Antibody Fv mutants against a streptococcal acyl carrier protein

The target was acyl carrier protein from Streptococcus.

Target sequence: MKDIEKYIKKQIYEISSIKISDHDYNKNLQDMGLDSMQFISLIVSLEEKYNFEFEDDMLVFSKMSSVNSIVKNIIKMKDVSR

Starting Fv, numbered sequentially along each chain: VH: QVQLQESGPGLVKPSETLSLTCTVSGFSIRNYPMHWVRQAPGKGLEWLGVILHFGLTLYNTPFTSRLTISVDTSKNQFSLKLSSVTAADTAVYYCARLDTKEETHWGQGTLVTVSS VL: EIVLTQSPDFQSVTPKEKVTITCRASQSVYSFLHWYQQKPDQSPKLLIKHASTLVSGIPSRFSGSGSGTDFTLTINSLEAEDAATYYCQQYASVPLTFGQGTKLEIK

Structure prediction before any mutation:
């Protein structure tokens, strides 16, 4: 869980130059300045890192708007795959 | 320094496939999402789709069955194919780098006329 | 899909006057909005990025403001060379969308 969170924060910084602190865990990433192409790039990097594919309808901010929600969805996907 | 240049046939017959290539210089398309936008004569701008640097493509809903965007990173080029064209597909087609944190870059545009 | 509605569609203006163009989004686009200028037979030219940031090389008479759903492009002292069509564009959500355009003519 902490490793997943750390990787997400690193990827967000590399993609967007946005620094995520611990108090930003539940903040809306669009409010923090993450645009549509940056969000999609983040999701694709996570699919590659964790070797799964999000459903196409998960490629929207309404489903994964914060670091917390992305972590929860990754954990959920890992549980389903075995 | 940065340059995008569209190329391809200016006249396409109805029901055939429109095919365009964008040649890019001044940056590597491996590093940026690359977009196609069109503008029918006298009309506004219409976003067609994007290819991300990972190869993922996203298409505007009306075009999902007819549009293919592809990339050749060794030539620093990306391409558009639009199948089953009609007169409604007559437009100036632009390739572009959009939604960057620095700035956007557009090709000159190329007019494609769909006519029998 | 996020619809962007510009106002006005057309305006005939006198040089040195202040011009205001609005763009209203059907849902929040935060500050992920660009303004373009397009002259006949030319590609769009970026004027204002991220709602309010003036692009390098663009004259300071251009400014942008707003966030969320309501945005404004202002030309503080219109020049003859500013006759063009202006578009807003959002990049908060796919599909990317443009406003219908605002055509400015010089009286």
């Amino acid at each position: 869980m902490k490793d997943i969170e750390k990787y997400i924060k690193k990827q967000i910084y590399e993609i967007s130059s946005i620094k995520i602190s611990d108090h930003d865990y539940n903040k809306n990433l669009q409010d923090m300045g993450l645009d549509s192409m940056q969000f999609i790039s983040l999701i694709v990097s996570l699919e590659e890192k964790y070797n799964f594919e999000f459903e196409d309808d998960m490629l929207v901010f309404s489903k994964m708007s914060s670091v917390n929600s992305i972590v929860k969805n990754i954990i959920k996907m890992k549980d389903v795959s075995r | 320094q940065v340059q995008l240049q569209e190329s391809g046939p200016g006249l396409v017959k109805p029901s055939e496939t429109l095919s365009l290539t964008c040649t890019v210089s001044g940056f590597s398309i491996r590093n940026y999402p690359m977009h196609w936008v069109r503008q029918a004569p006298g009309k506004g701008l219409e976003w067609l789709g994007v290819i991300l640097h990972f190869g993922l493509t996203l298409y505007n809903t009306p075009f999902t069955s007819r549009l293919t965007i592809s990339v050749d990173t060794s030539k620093n080029q990306f391409s558009l194919k639009l199948s089953s064209v009609t007169a409604a597909d007559t437009a100036v087609y632009y390739c572009a780098r959009l939604d960057t944190k620095e700035e956007t870059h557009w090709g000159q545009g190329t007019l494609v006329t769909v006519s029998s | 899909e996020i619809v962007l509605t510009q106002s006005p569609d057309f305006q005939s203006v006198t040089p040195k006057e202040k011009v205001t163009i609005t763009c209203r989004a059907s849902q929040s686009v935060y500050s992920f909005l660009h303004w373009y200028q397009q002259k006949p037979d030319q590609s769009p030219k970026l004027l204002i990025k991220h709602a309010s940031t003036l692009v390098s090389g663009i004259p300071s008479r251009f400014s942008g403001s707003g966030s969320g759903t309501d945005f404004t492009l202002t030309i503080n002292s219109l020049e003859a060379e500013d006759a063009a069509t202006y578009y807003c564009q959002q990049y908060a959500s796919v599909p990317l969308t443009f406003g219908q355009g605002t055509k400015l003519e010089i009286k």

All structures and effects on binding described here were computed predictions, presumably reasonable but never measured.

1. Heavy L58F was made in the starting Fv, the first template, where this CDR-H2 leucine rested against target I40. The mutant was about level with the template by the score, and leucine stayed. The phenylalanine kept I40 and also reached target L59, while heavy F54 lost its contact with target S41. The gain and the loss may have cancelled.

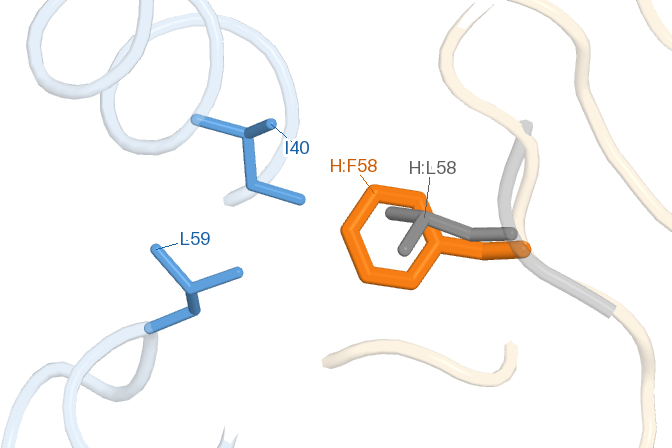
Heavy L58F beside target I40 and L59, with the old side chain in gray, the new one in orange and target residues in blue. The close-ups each come from a single predicted structure, whose polar contacts are dashed; the description keeps to bonds found in a majority of the models.

2. Heavy K101W replaced a CDR-H3 lysine that hydrogen-bonded to target S17. The mutation was predicted to diminish binding and was dropped. The tryptophan could not be placed reliably, so its contacts were unknown. A rigid indole was probably a poor substitute for a flexible, charged side chain beside this polar loop residue.

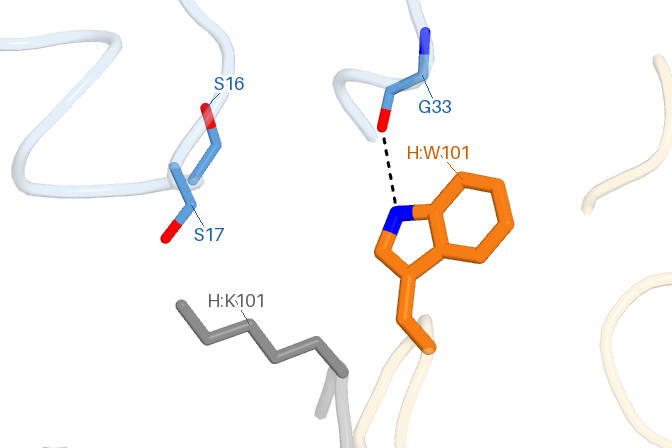
Heavy K101W with target S16, S17 and G33.

3. Light Y30H changed the CDR-L1 tyrosine that lay against target Q30 and D31. Expected affinity was essentially unchanged, and the template was retained. The histidine hydrogen-bonded to both residues but packed only against Q30. Its new polar bonds may simply have made up for the smaller ring surface.

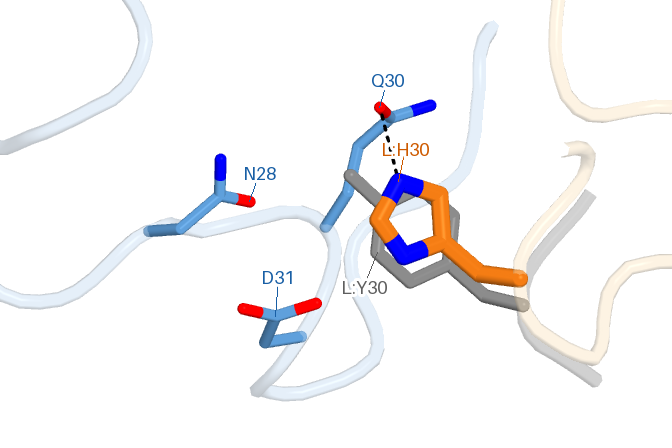
Light Y30H near target N28, Q30 and D31.

4. Heavy D99R reversed the charge of a CDR-H3 aspartate that had no consistent contact with the target. This mutant was far inferior by the score and was set aside. No dependable pose emerged for the arginine, so contacts could not explain the loss. The aspartate may have supported the shape of the loop, or there may have been no room for a long, positive side chain.

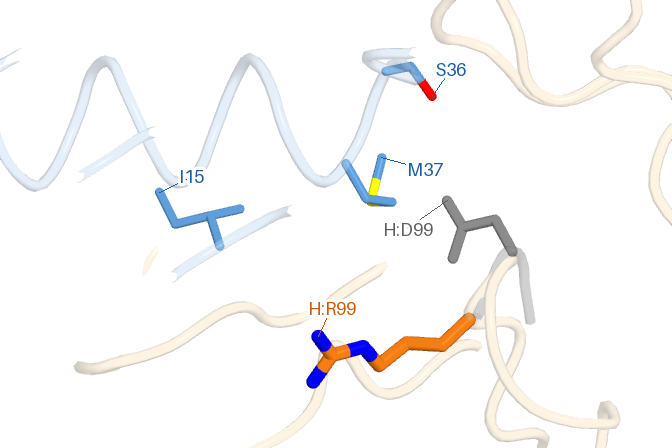
Heavy D99R laid onto the template's pose, with target I15, S36 and M37.

5. Light Y30W put a larger ring in place of the tyrosine touching target Q30 and D31. The mutation was predicted to boost binding, and the mutant became the template. The tryptophan packed against Q30 and hydrogen-bonded to D31. Elsewhere, heavy F54 exchanged target S41 for E48, and light F32 lost target Q30. Since histidine had also bonded to D31 without benefit, the bond alone seemed insufficient; the indole's greater reach and surface may have mattered.

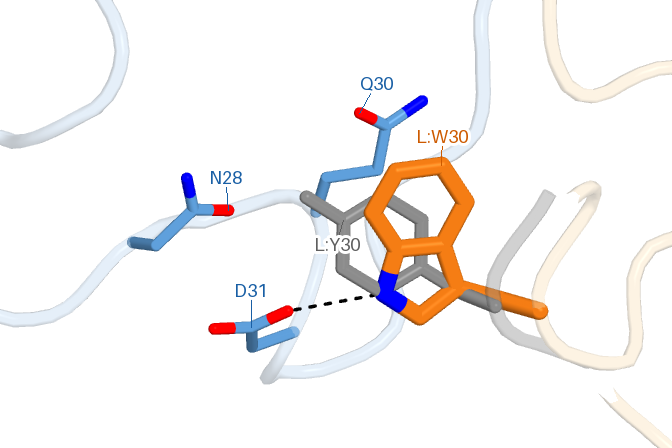
Light Y30W alongside target N28, Q30 and D31.

6. Light V94W enlarged a CDR-L3 valine that sat against target I40. The change was expected to reduce affinity, so valine was kept. The tryptophan touched target S36, M37 and I40 and hydrogen-bonded to the S36 backbone. Light Y91 also gained M37, but heavy H35 and V50 both lost it. The added bulk apparently disturbed the seating of this methionine against the heavy chain, at a cost the new contacts did not repay.

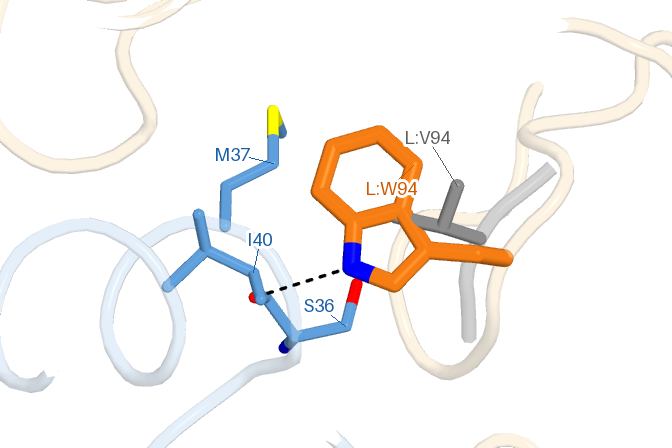
Light V94W with target S36, M37 and I40.

7. Light V94T swapped the same valine, next to target I40, for a residue of similar shape bearing a hydroxyl. Predicted binding was sharply diminished, and the mutant was discarded. The threonine's placement was uncertain. Taken with the tryptophan result, this suggested that the position needed a side chain both compact and nonpolar, since a hydroxyl gives up water with little return beside an isoleucine.

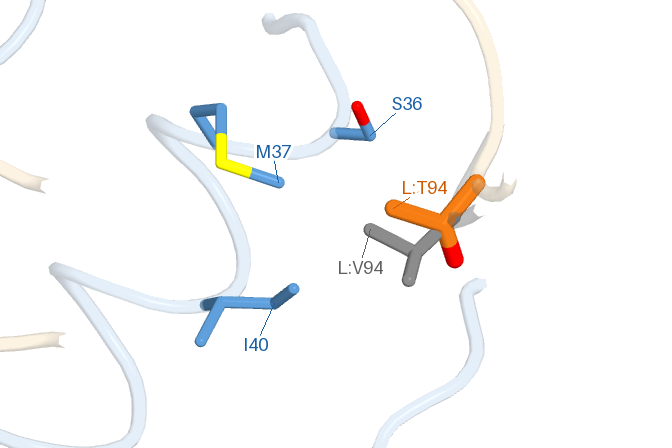
Light V94T and target residues S36, M37 and I40.

8. Heavy T100Y altered a CDR-H3 threonine that hydrogen-bonded to target D35 and Q38 and also packed against D35. By the score the mutant was inferior, and it went no further. The tyrosine touched both residues but bonded to neither. Threonine probably held its hydroxyl at a distance suited to this polar pair, whereas tyrosine carried it too far out.

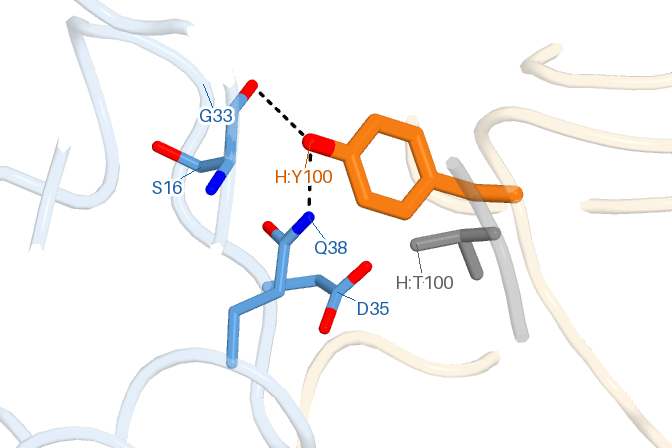
Heavy T100Y among target S16, G33, D35 and Q38.

9. Heavy L58Y introduced a phenol at the CDR-H2 leucine contacting target I40. It was expected to reduce affinity greatly, and the template stood. The tyrosine had no trustworthy pose. Phenylalanine had been tolerated here, though in the earlier template, so the likelier problem was the extra hydroxyl near the nonpolar target residues I40 and L59.

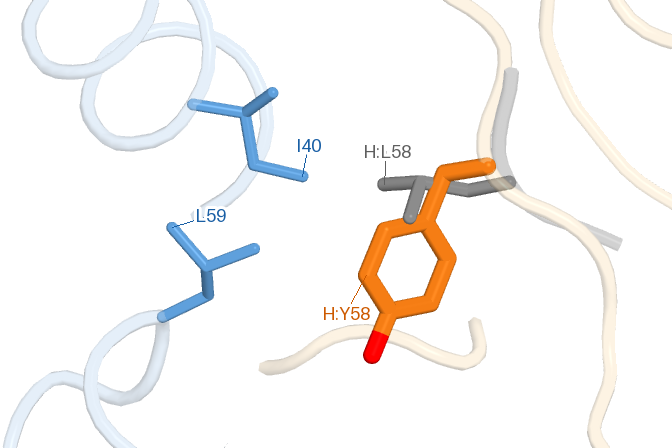
Heavy L58Y beside target I40 and L59.

10. Light L96I moved the branch point of a CDR-L3 leucine that only grazed target S36. The mutation was predicted to diminish binding and was not kept. Isoleucine made the same marginal contact, leaving the result unexplained by the interface. Branching nearer the backbone might have affected packing within the Fv.

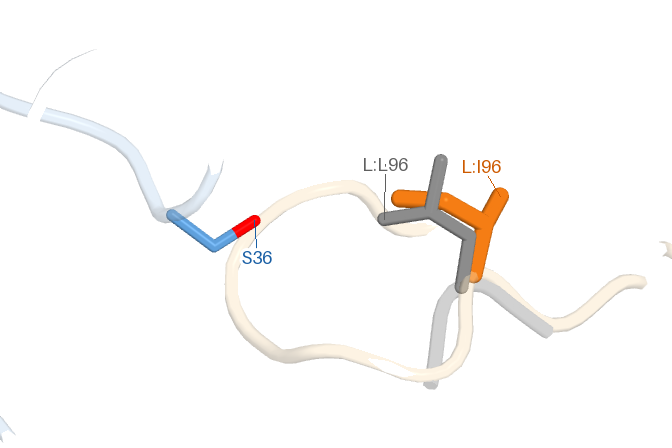
Light L96I next to target S36.

11. Light Y91S removed the ring from a CDR-L3 tyrosine that packed against target D35 and used its backbone to hydrogen-bond with the backbone and side chain of target S36. The mutant was far superior by the score and was adopted as the template. Serine preserved those interactions and added a hydrogen bond to D35, while light F32 regained target Q30. The short side chain probably put a hydroxyl where the carboxylate could use it, and removing the ring may have eased crowding.

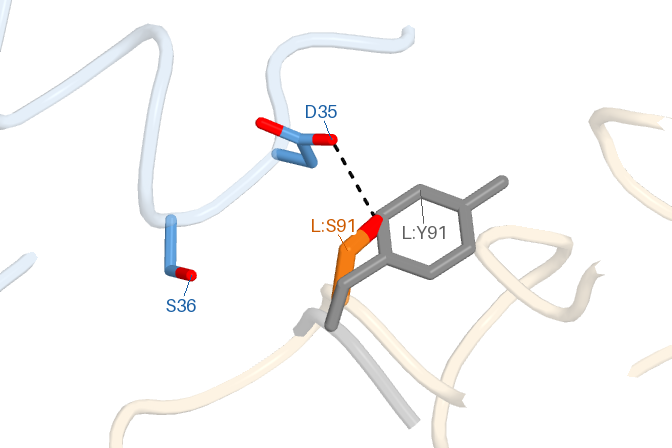
Light Y91S with target D35 and S36.

12. Heavy H35I placed an aliphatic residue at the CDR-H1 histidine that lay against target M37. A large reduction in affinity was predicted, and histidine remained. The isoleucine made no lasting contact with the target. Light L96 picked up M37, and heavy K101 lost target S16. Although isoleucine is a plausible partner for methionine, it seemingly lacked the reach or flat shape needed here.

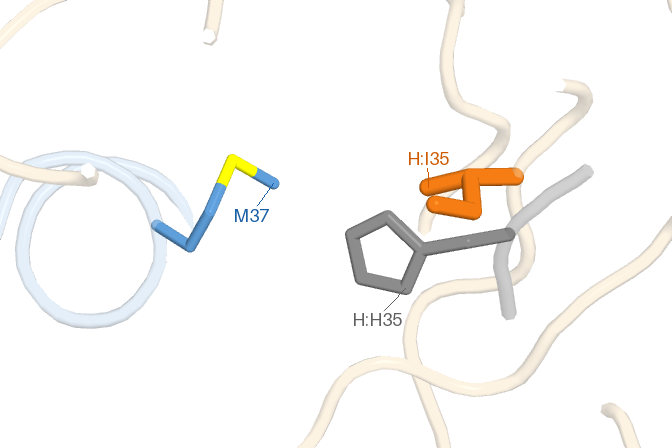
Heavy H35I near target M37.

13. Heavy F54T put a small polar residue in place of the CDR-H2 phenylalanine resting on target V44 and E48. The mutation was expected to enhance affinity and was carried forward in a new template. Threonine kept both contacts, and other heavy-chain residues joined in: R30 formed a salt bridge with target E48, H53 hydrogen-bonded to it, and L52 packed against target V44. Losing the bulky ring probably let these loops settle closer to the target helix.

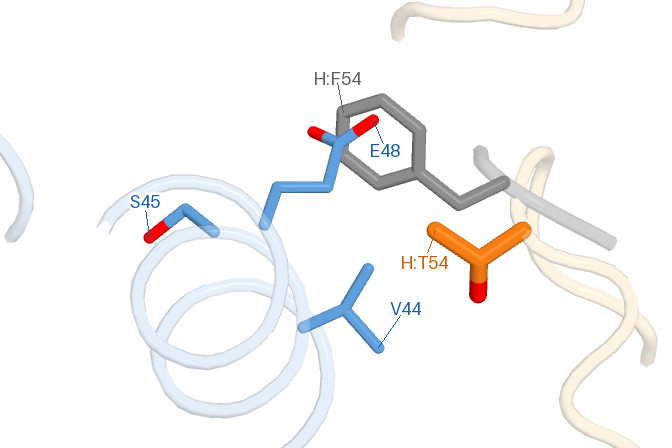
Heavy F54T alongside target V44, S45 and E48.

14. Heavy H35L substituted leucine for the histidine touching target M37. The mutant proved inferior by the score, leaving the template as it was. Like isoleucine, leucine had no stable target contact. Heavy P33 and L98 now touched M37, and heavy T100 hydrogen-bonded to the backbone of target I15. These contacts may have softened the loss, but neither aliphatic residue appeared to reproduce the fit of the imidazole.

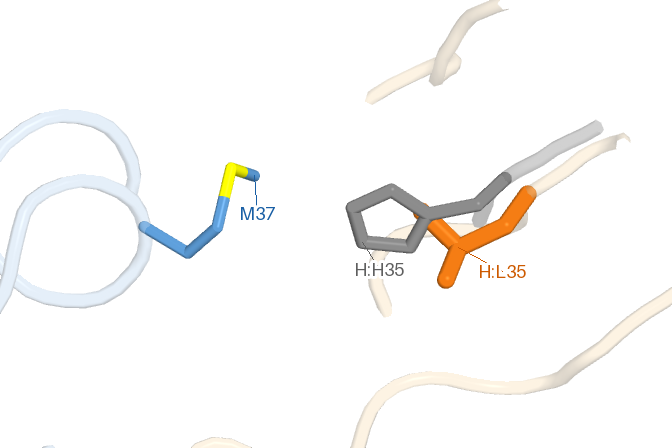
Heavy H35L beside target M37.

15. Light F32L replaced a CDR-L1 phenylalanine spread across target Q30, G33, L34 and D35. Predicted binding hardly moved, and phenylalanine was retained. Leucine held all but Q30. Heavy T100 gained a hydrogen bond to target D35, and light W30 gained packing against target D31. However, target E48 lost its salt bridge with heavy R30 and its packing with heavy H53, and heavy L56 lost target V44. An aromatic ring seemed dispensable, with the shifts elsewhere perhaps balancing out.

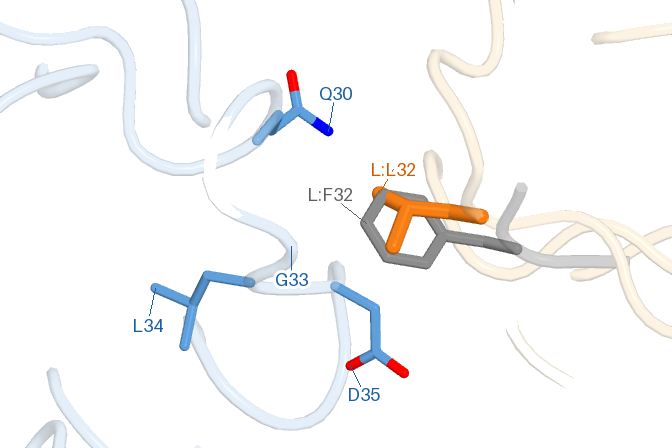
Light F32L with target Q30, G33, L34 and D35.

16. Light W30K brought a positive charge to the position where tryptophan packed against target Q30 and hydrogen-bonded to target D31. The mutant was neither clearly superior nor inferior by the score, so tryptophan stayed. Lysine still lay against Q30 and formed a salt bridge with D31. Its long carbon chain and terminal amine plausibly did the same jobs as the indole's surface and NH group.

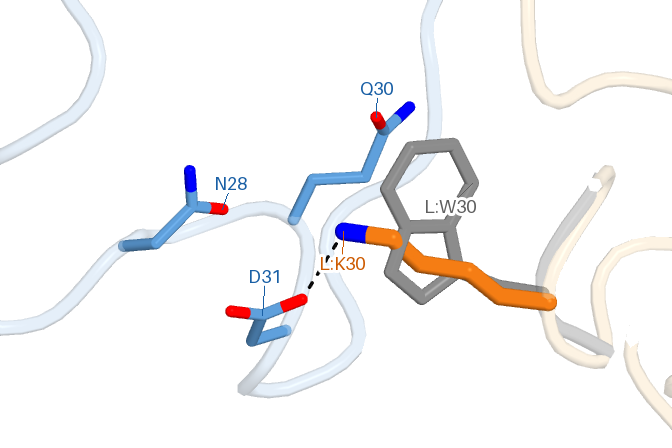
Light W30K near target N28, Q30 and D31.

17. Heavy T54S took a methyl group off the threonine contacting target V44 and E48. Affinity was expected to stay much the same, and the template was unchanged. Serine only brushed V44. That so little direct contact sufficed suggested that the advantage over phenylalanine came mainly from leaving room for neighboring residues.

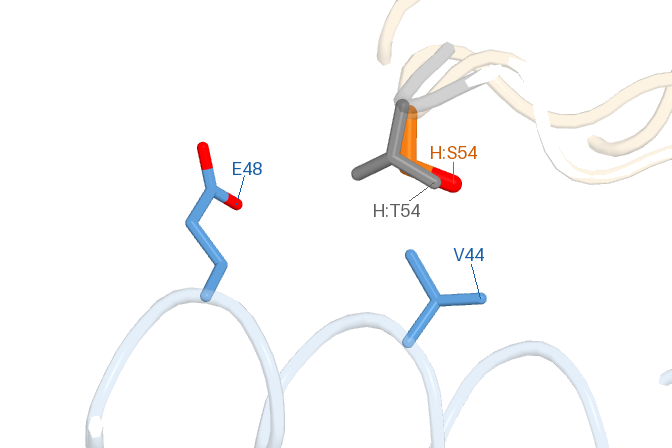
Heavy T54S beside target V44 and E48.

The best design overall was mutant 13, which carried light Y30W, light Y91S and heavy F54T. It was far superior to the starting Fv by the score, and its interface was predicted with confidence.

Final Fv: VH: QVQLQESGPGLVKPSETLSLTCTVSGFSIRNYPMHWVRQAPGKGLEWLGVILHTGLTLYNTPFTSRLTISVDTSKNQFSLKLSSVTAADTAVYYCARLDTKEETHWGQGTLVTVSS VL: EIVLTQSPDFQSVTPKEKVTITCRASQSVWSFLHWYQQKPDQSPKLLIKHASTLVSGIPSRFSGSGSGTDFTLTINSLEAEDAATYYCQQSASVPLTFGQGTKLEIK

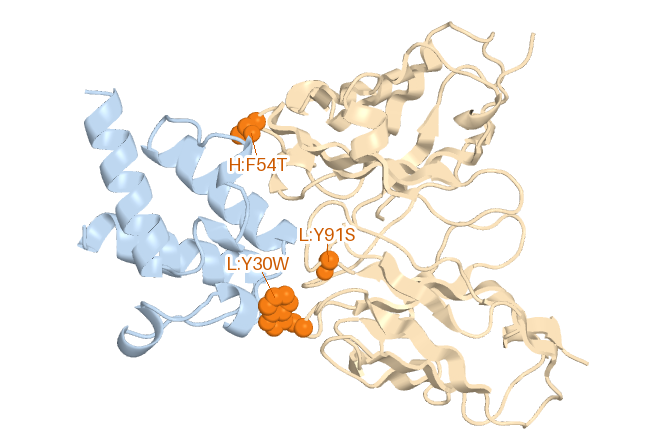
The whole final complex, with the target in pale blue, the Fv in pale orange and the side chains that differ from the start as orange spheres.

Along target Q30 to S36, the predictions favored close packing combined with well-placed hydrogen bonds. Serine at light 91 bonded to target D35, while the backbones of light 91 and A92 held target S36 and Q30, respectively. Light 30 did best with a long side chain able to touch Q30 and bond to D31, either tryptophan or lysine, and light 32 accepted nonpolar phenylalanine or leucine. In CDR-H3, threonine at heavy 100 and lysine at heavy 101 were preferred to large aromatics; in the final design the lysine met target S16 and the backbone of E14.

Along the helix from target M37 to E48, the predictions favored histidine at heavy 35, which met M37 together with heavy V50 and light L96. Heavy L52, L56 and L58 covered the nonpolar patch of target I40, V44 and L59, with phenylalanine tolerated at heavy 58. A small threonine or serine suited heavy 54, and with threonine there, heavy R30 and H53 engaged target E48.

The predictions disfavored hydroxyls at heavy 58 and light 94, tryptophan at light 94, and aliphatic replacements for heavy H35. They also went against heavy D99R and light L96I, although those positions had little or no target contact when mutated. Overall, fit and the placement of polar groups appeared to matter more than added bulk.